Design review of a nanobody against thiosulfate sulfurtransferase GlpE

A tyrosine projecting from a helix was the most distinctive feature of this site on the thiosulfate sulfurtransferase GlpE. It lay between a leucine and phenylalanine patch and a more polar stretch bearing an asparagine and an arginine. All structures and outcomes here were computed, and none came from an assay.

Target sequence: MKTISTTELETLLNADDSLNLIDVRETDEYAGGHIKQAKNVPLSEFGAKVDELDRSKPIHVICAAGGRSMNAAAYLDSLGFDVVNVDGGMMSWTGETV

Starting nanobody: QLQLVESGGGLVQAGGSMRLSCAASGTISNYEMGWHRQAPGKQRELVAKILFTLPTYDDSVKGRFTISRDNTKNTVYLQMNSLKVEDTAVYYCAARALENTDAEYWGQGTQVTVSS

Predicted complex (target, then binder):
Amino acid sequence: MKTISTTELETLLNADDSLNLIDVRETDEYAGGHIKQAKNVPLSEFGAKVDELDRSKPIHVICAAGGRSMNAAAYLDSLGFDVVNVDGGMMSWTGETV
Amino acid sequence: QLQLVESGGGLVQAGGSMRLSCAASGTISNYEMGWHRQAPGKQRELVAKILFTLPTYDDSVKGRFTISRDNTKNTVYLQMNSLKVEDTAVYYCAARALENTDAEYWGQGTQVTVSS
């Protein structure tokens, strides 16, 4: 399973605005500020929502600090997704938020 | 601090079935939940764990035991079928936080005794 930094993520997003990116923080955390391109898939609903995820390209997973996203990424990897975990999470993010 | 309380253990004949329950004092949706067991004189061993909807089983229980969870009730279950005398142990519920912490929580255990 691949892991990238938030700096690498920002570079990827600048190059491809349609990057497959999900934010697994809960709805209130997401609402308080998030990466514009990230879709919110809260960890509390994650198992129920997995069938709705885009499998056609690598899926990047972010949370607050990296722990929740690592476990979500491990789950997706076990289901055959091409997965990238974002280490450091939103706490390390220095890019734009909306 | 998550508290875990097991129930449903007891005496059962070999070949029988039993369902264990683990009630949590709070939300379990952000935890990997599991069951471990410890037979007399042996080390505690993993029986089953569940990450979201993905179960993992020890080879000795595959096809006989089923772990499940109900996040709305903060409860985890272990359905044990085709029980063997070798399944006799204290069964412990465990929760591992999915965040960037090493937090683990354990119940006090429930005795399962399988008689021939």
């Amino acid at each position: 399973m691949k892991t990238i930094s938030t700096t690498e993520l920002e570079t990827l997003l600048n190059a491809d605005d349609s990057l497959n990116l999900i934010d697994v923080r809960e709805t209130d955390e997401y609402a308080g500020g998030h990466i514009k391109q990230a879709k919110n898939v809260p960890l509390s609903e994650f198992g129920a929502k997995v069938d709705e995820l885009d499998r056609s390209k690598p899926i990047h997973v972010i949370c607050a600090a990296g722990g929740r996203s690592m476990n979500a990424a491990a789950y997706l990897d076990s289901l055959g997704f091409d997965v990238v975990n974002v280490d450091g999470g939103m706490m390390s993010w220095t890019g734009e938020t909306v | 601090q998550l508290q875990l309380v097991e129930s449903g253990g007891g005496l059962v004949q070999a070949g029988g079935s039993m369902r264990l329950s683990c009630a949590a004092s709070g939300t379990i949706s952000n935890y990997e939940m599991g069951w471990h067991r410890q037979a007399p004189g042996k080390q505690r061993e993993l029986v089953a764990k569940i990450l979201f909807t993905l179960p993992t089983y020890d080879d000795s229980v595959k096809g006989r035991f089923t772990i499940s969870r109900d996040n709305t009730k903060n409860t985890v279950y272990l359905q044990m079928n085709s029980l063997k005398v070798e399944d006799t142990a204290v069964y412990y519920c465990a929760a591992r936080a999915l965040e960037n912490t090493d937090a683990e929580y354990w119940g006090q255990g429930t005795q399962v005794t399988v008689s021939s």

Numbering runs sequentially along each chain and follows no antibody scheme. In the starting model, the binder's CDR2 loop gathered around target Tyr75, CDR1 rested on target Leu43 and Ser44, and CDR3 ran along the target from Ala65 to Asn71. Each step made one substitution in the best design so far, and only improvements were carried forward.

In step 1, Leu51→Met was predicted to be detrimental to binding. This CDR2 leucine had rested against target Tyr75, and the methionine variant could not be placed reliably. A longer, more flexible chain may have supported the ring less well.

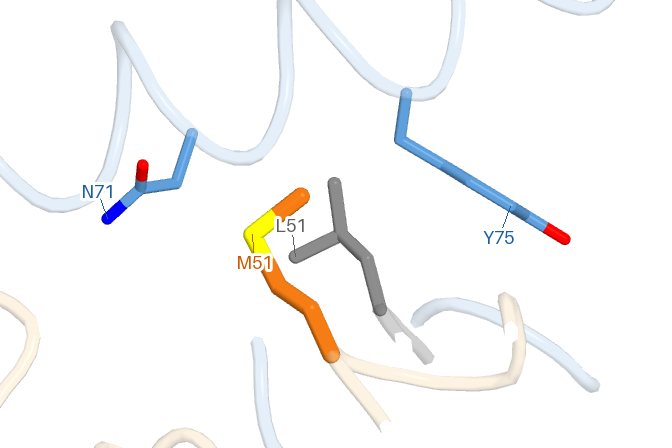
Leu51→Met near target Asn71 and Tyr75, with the old side chain gray, the new one orange and target residues blue. Dashes in these pictures mark polar contacts in a single prediction; the discussion ignores those that don't recur across predictions.

Step 2, Leu98→Val, roughly matched the starting design in predicted binding. The CDR3 leucine had touched target Leu43 and Asn71, while its backbone hydrogen-bonded to Asn71 and the Arg68 backbone. Valine kept only Leu43, and the binder shifted. Among other changes, binder Arg96 lost its bond to target Asn71 and binder Leu51 moved against that residue. The gains and losses may have cancelled, and leucine stayed.

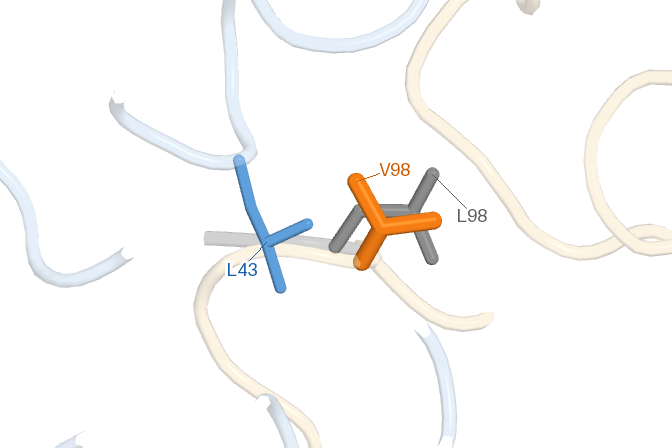
Leu98→Val beside target Leu43, with the old binder laid onto the new pose.

The binder bearing Arg96→His, in step 3, was expected to hold the target less well than the starting design. The CDR3 arginine had hydrogen-bonded to target Asn71, and the variant gave no dependable complex. Histidine is shorter and mostly uncharged, so it probably lacked the reach for that role.

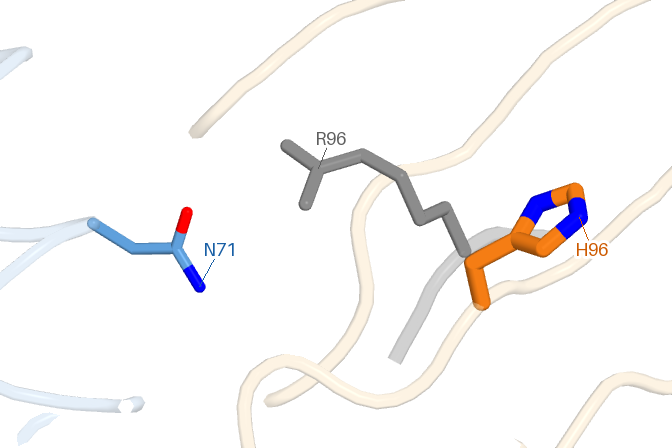
Arg96→His beside target Asn71.

Step 4, Glu99→Gln, was computed to reduce affinity. The CDR3 glutamate had lain against target Arg68, whereas glutamine left the binding mode uncertain. The two side chains are nearly the same size, which suggested that negative charge near the arginine mattered.

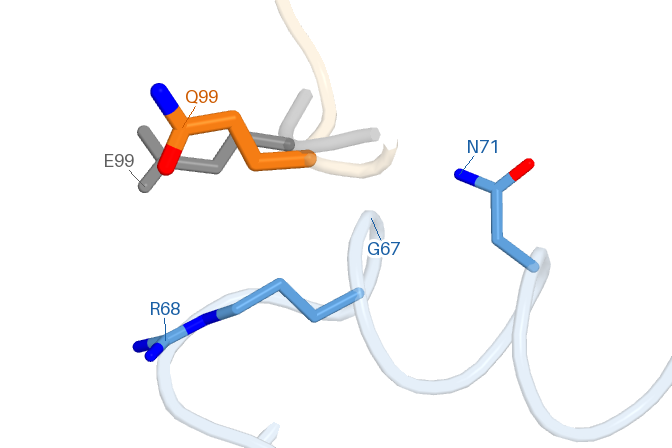
Glu99→Gln with target Gly67, Arg68 and Asn71.

Applied in step 5, Phe52→Trp was predicted to harm binding. This CDR2 phenylalanine had sat among target Leu43, Phe46, Ala72 and Tyr75. No convincing pose emerged with tryptophan, whose double ring was plausibly too large for that hydrophobic hollow.

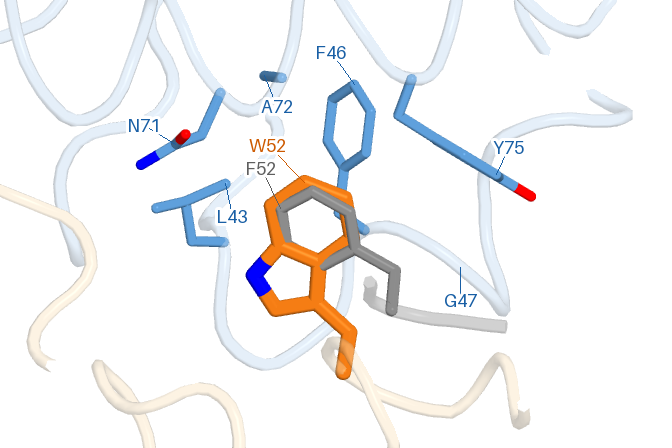
Phe52→Trp among target Leu43, Phe46, Ala72 and Tyr75.

Step 6, Asn100→Ser, stood about level with the starting design in the predictions and was not kept. The CDR3 asparagine had hydrogen-bonded to the target backbone at Ala65 and Gly67, while serine only grazed Gly67. Those bonds apparently added little, perhaps because water could replace them.

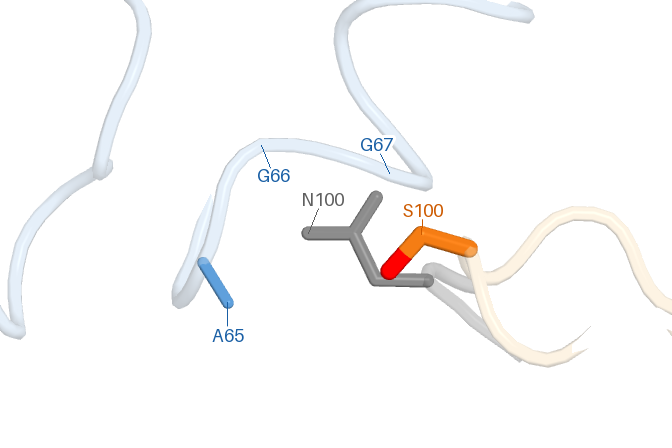
Asn100→Ser beside target Ala65, Gly66 and Gly67.

With Ala97→Pro in step 7, the binder was expected to hold about as well as before, so alanine stayed. Neither residue made steady contact with the target, although binder Asn100 lost its bond to the target Gly67 backbone. CDR3 seemed to tolerate the stiffer residue without profiting from it.

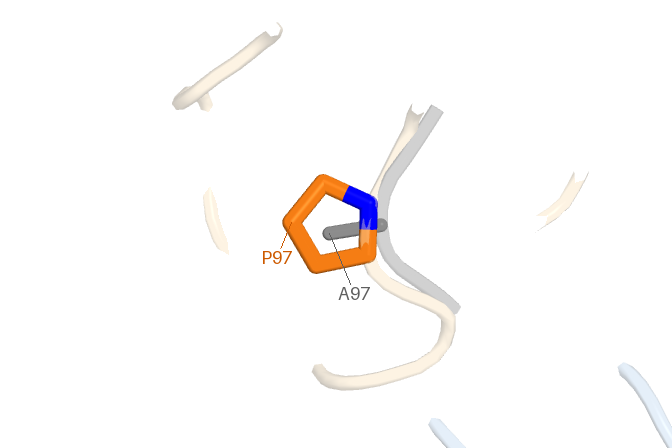
Ala97→Pro, with no target residue close enough to be drawn.

Step 8, Asn30→Met, was computed to enhance affinity and gave the new best design so far. The CDR1 asparagine had touched target Leu43, and methionine lay across both Leu43 and Ser44. Elsewhere, binder Phe52 lost contact with target Ala72, and binder Leu98 lost its backbone bond to target Arg68. Covering the target leucine with a nonpolar chain may have outweighed those losses.

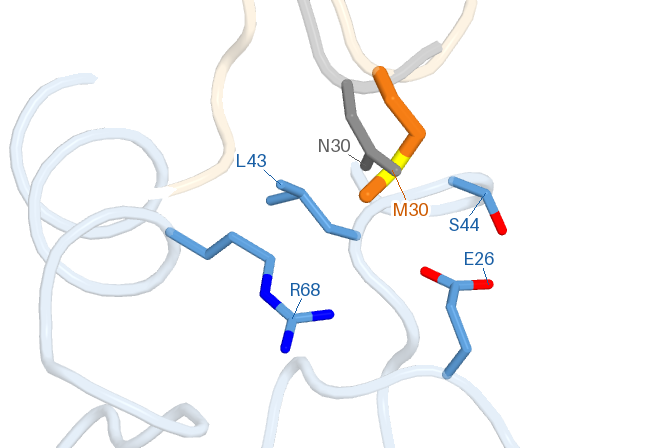
Asn30→Met with target Glu26, Leu43, Ser44 and Arg68.

Applied to the Met30 design in step 9, Phe52→Tyr was predicted to be strongly detrimental. Phenylalanine had nestled against target Leu43, Phe46 and Tyr75, but the tyrosine variant found no reliable placement. The only addition was a hydroxyl, which was probably costly to bury in such nonpolar surroundings.

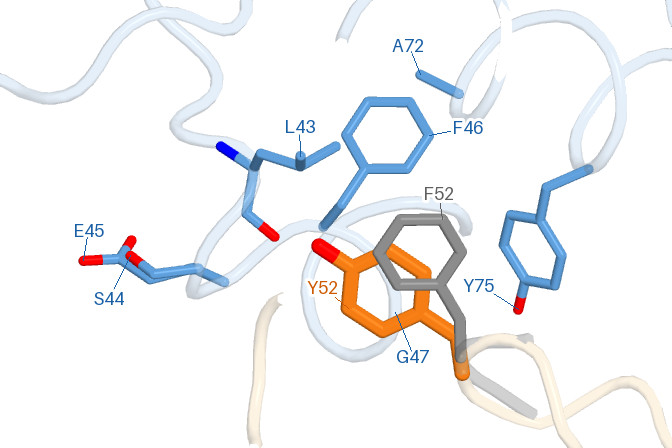
Phe52→Tyr laid onto the earlier design's pose, near target Leu43, Phe46 and Tyr75.

Step 10, Leu51→Ile, fell far below the best design so far in predicted binding. Leucine's contact with target Tyr75 gave way to an unresolved complex. Isoleucine is equally large but branches closer to the backbone, so, together with the methionine result, this suggested that shape mattered beyond hydrophobicity.

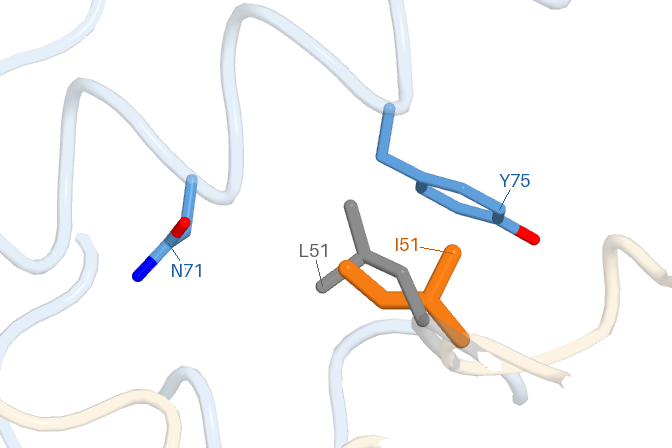
Leu51→Ile near target Asn71 and Tyr75.

The binder bearing Phe52→Ser, in step 11, was expected to bind far more weakly than the best design so far. With the ring gone from target Leu43, Phe46 and Tyr75, no trustworthy pose remained. A small polar side chain presumably left the hollow unfilled.

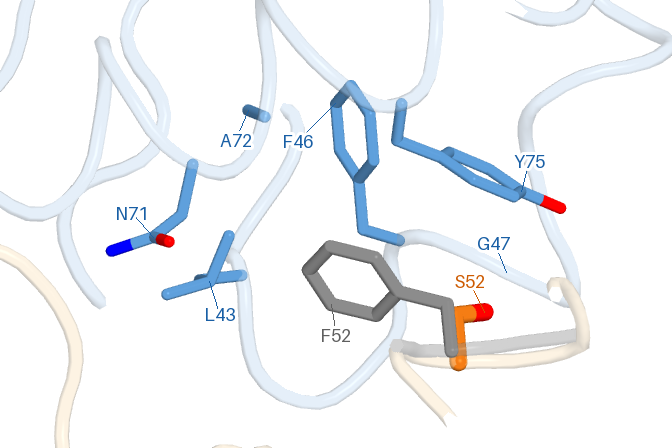
Phe52→Ser laid onto the earlier design's pose, among target Leu43, Phe46 and Tyr75.

Step 12, Arg96→Tyr, was computed to reduce affinity sharply. Arginine had bonded to target Asn71, and the variant could not be positioned with confidence. Like histidine, tyrosine offered a rigid ring in place of a long, charged chain. Because step 2 had lost the same bond at no net cost, arginine may have contributed more than that bond alone.

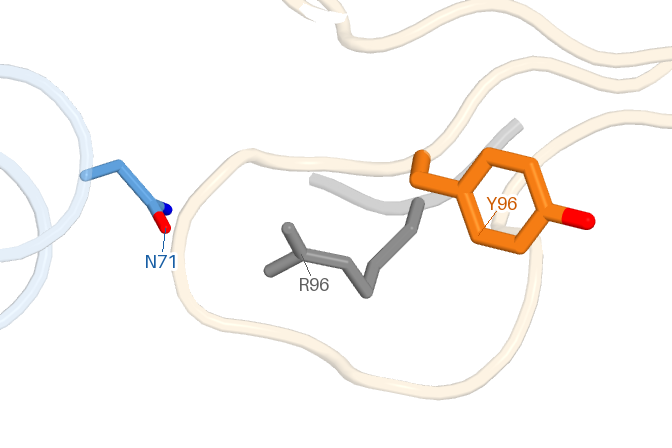
Arg96→Tyr beside target Asn71.

In step 13, Ser29→Asn was predicted to be neutral for binding and was not carried forward. The new CDR1 residue kept serine's contact with target Ser44 and added a hydrogen bond to its backbone. That bond may only have repaid the cost of stripping water from the amide.

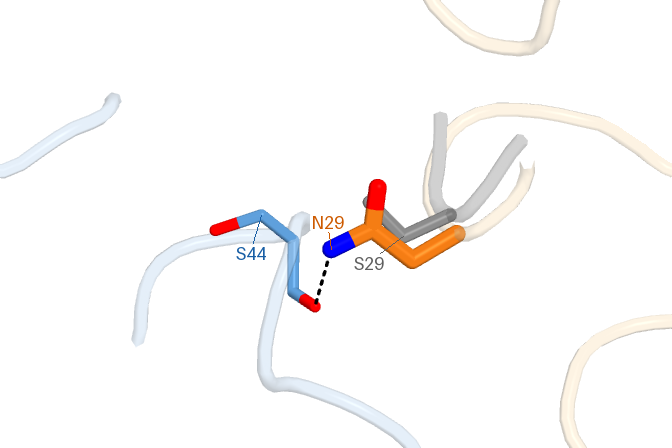
Ser29→Asn beside target Ser44.

Step 14, Asn100→Asp, outperformed the best design so far in predicted binding and was kept alongside Met30. By then the asparagine only brushed target Ala65 and Gly67, and aspartate made no steady contact, so contacts did not explain the gain. Longer-range attraction to target Arg68 was one possibility, consistent with uncharged serine having changed little.

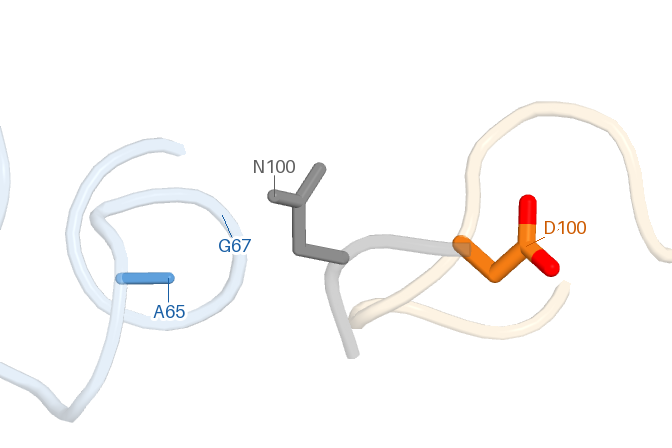
Asn100→Asp near target Ala65 and Gly67.

With Ser29→Gly in step 15, the binder was expected to hold less well than the best design so far. Serine had leaned on target Ser44, and glycine made no lasting contact. Since asparagine had been tolerated, the cost may have come from having no side chain there, or from a looser CDR1.

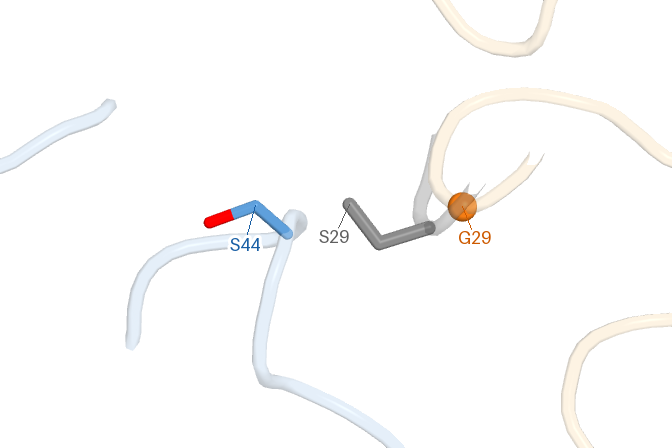
Ser29→Gly beside target Ser44.

Step 16 repeated Phe52→Tyr, now with Asp100 present, and it was again computed to reduce affinity greatly. The ring's contacts with target Leu43, Phe46 and Tyr75 were once more replaced by an uncertain pose. The change in CDR3 evidently did not compensate for the hydroxyl.

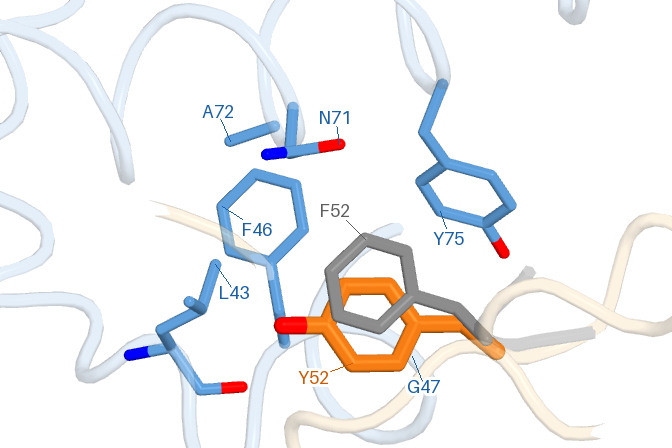
Phe52→Tyr laid onto the earlier design's pose, with target Leu43, Phe46, Asn71 and Tyr75.

Applied in step 17, Glu99→Asp was predicted to be highly beneficial, and it joined Met30 and Asp100. Glutamate had rested on target Arg68, whereas aspartate only skimmed target Gly67, Arg68 and Asn71. Such light contacts did not account for so large a gain. Given the loss with glutamine, the position may have favored a negative charge, more easily accommodated on a shorter chain.

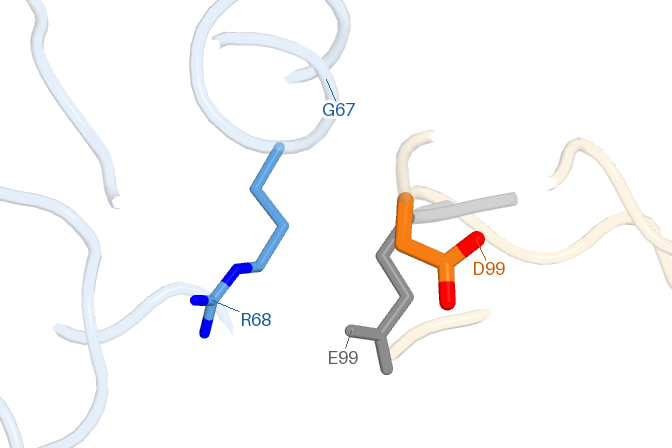
Glu99→Asp near target Gly67 and Arg68.

Step 18, Thr53→Trp, fell far short of the best design so far in predicted binding. The CDR2 threonine had touched target Gly47 and hydrogen-bonded to target Tyr75. Tryptophan kept the Gly47 contact but lost the bond, and either that loss or the added bulk could have been responsible.

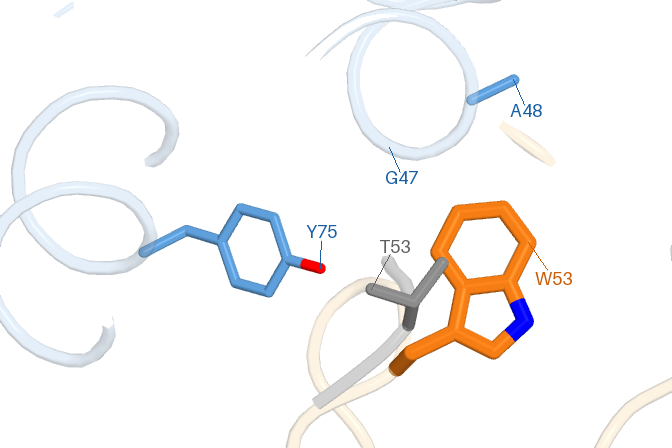
Thr53→Trp with target Gly47, Ala48 and Tyr75.

The best design overall was that of step 17, carrying Asn30→Met/Glu99→Asp/Asn100→Asp. It was predicted to bind far better than the starting nanobody, and its interface was modelled with confidence. In that model, binder Asp100 hydrogen-bonded to the target Gly67 backbone, and binder Leu98 retained only its packing against target Asn71.

Final nanobody: QLQLVESGGGLVQAGGSMRLSCAASGTISMYEMGWHRQAPGKQRELVAKILFTLPTYDDSVKGRFTISRDNTKNTVYLQMNSLKVEDTAVYYCAARALDDTDAEYWGQGTQVTVSS

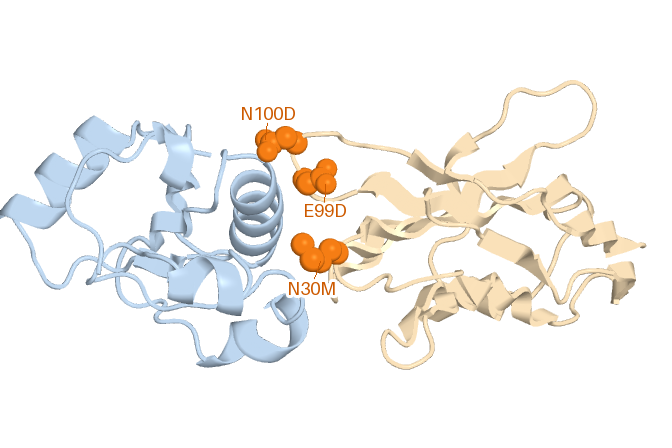
The whole final complex, with the target pale blue, the binder pale orange and side chains that differ from the start shown as orange spheres.

For this target, the predictions favored a closely fitted CDR2 around target Tyr75. That meant binder Phe52 in the hollow formed with target Leu43 and Phe46, binder Leu51 against the tyrosine, and a small hydrogen-bonding threonine at position 53. Binder Leu54 also touched the tyrosine but was never varied. In CDR1 they favored nonpolar methionine at 30 over target Leu43, and serine or asparagine at 29 against target Ser44. In CDR3 they favored arginine at 96 reaching target Asn71, and aspartates at 99 and 100 near target Gly67 and Arg68, while tolerating proline at 97 or valine at 98. They argued against enlarging, shrinking or hydroxylating binder Phe52, reshaping Leu51, placing tryptophan at 53 or an aromatic ring at 96, removing the side chain at 29, and neutralizing the charge at 99.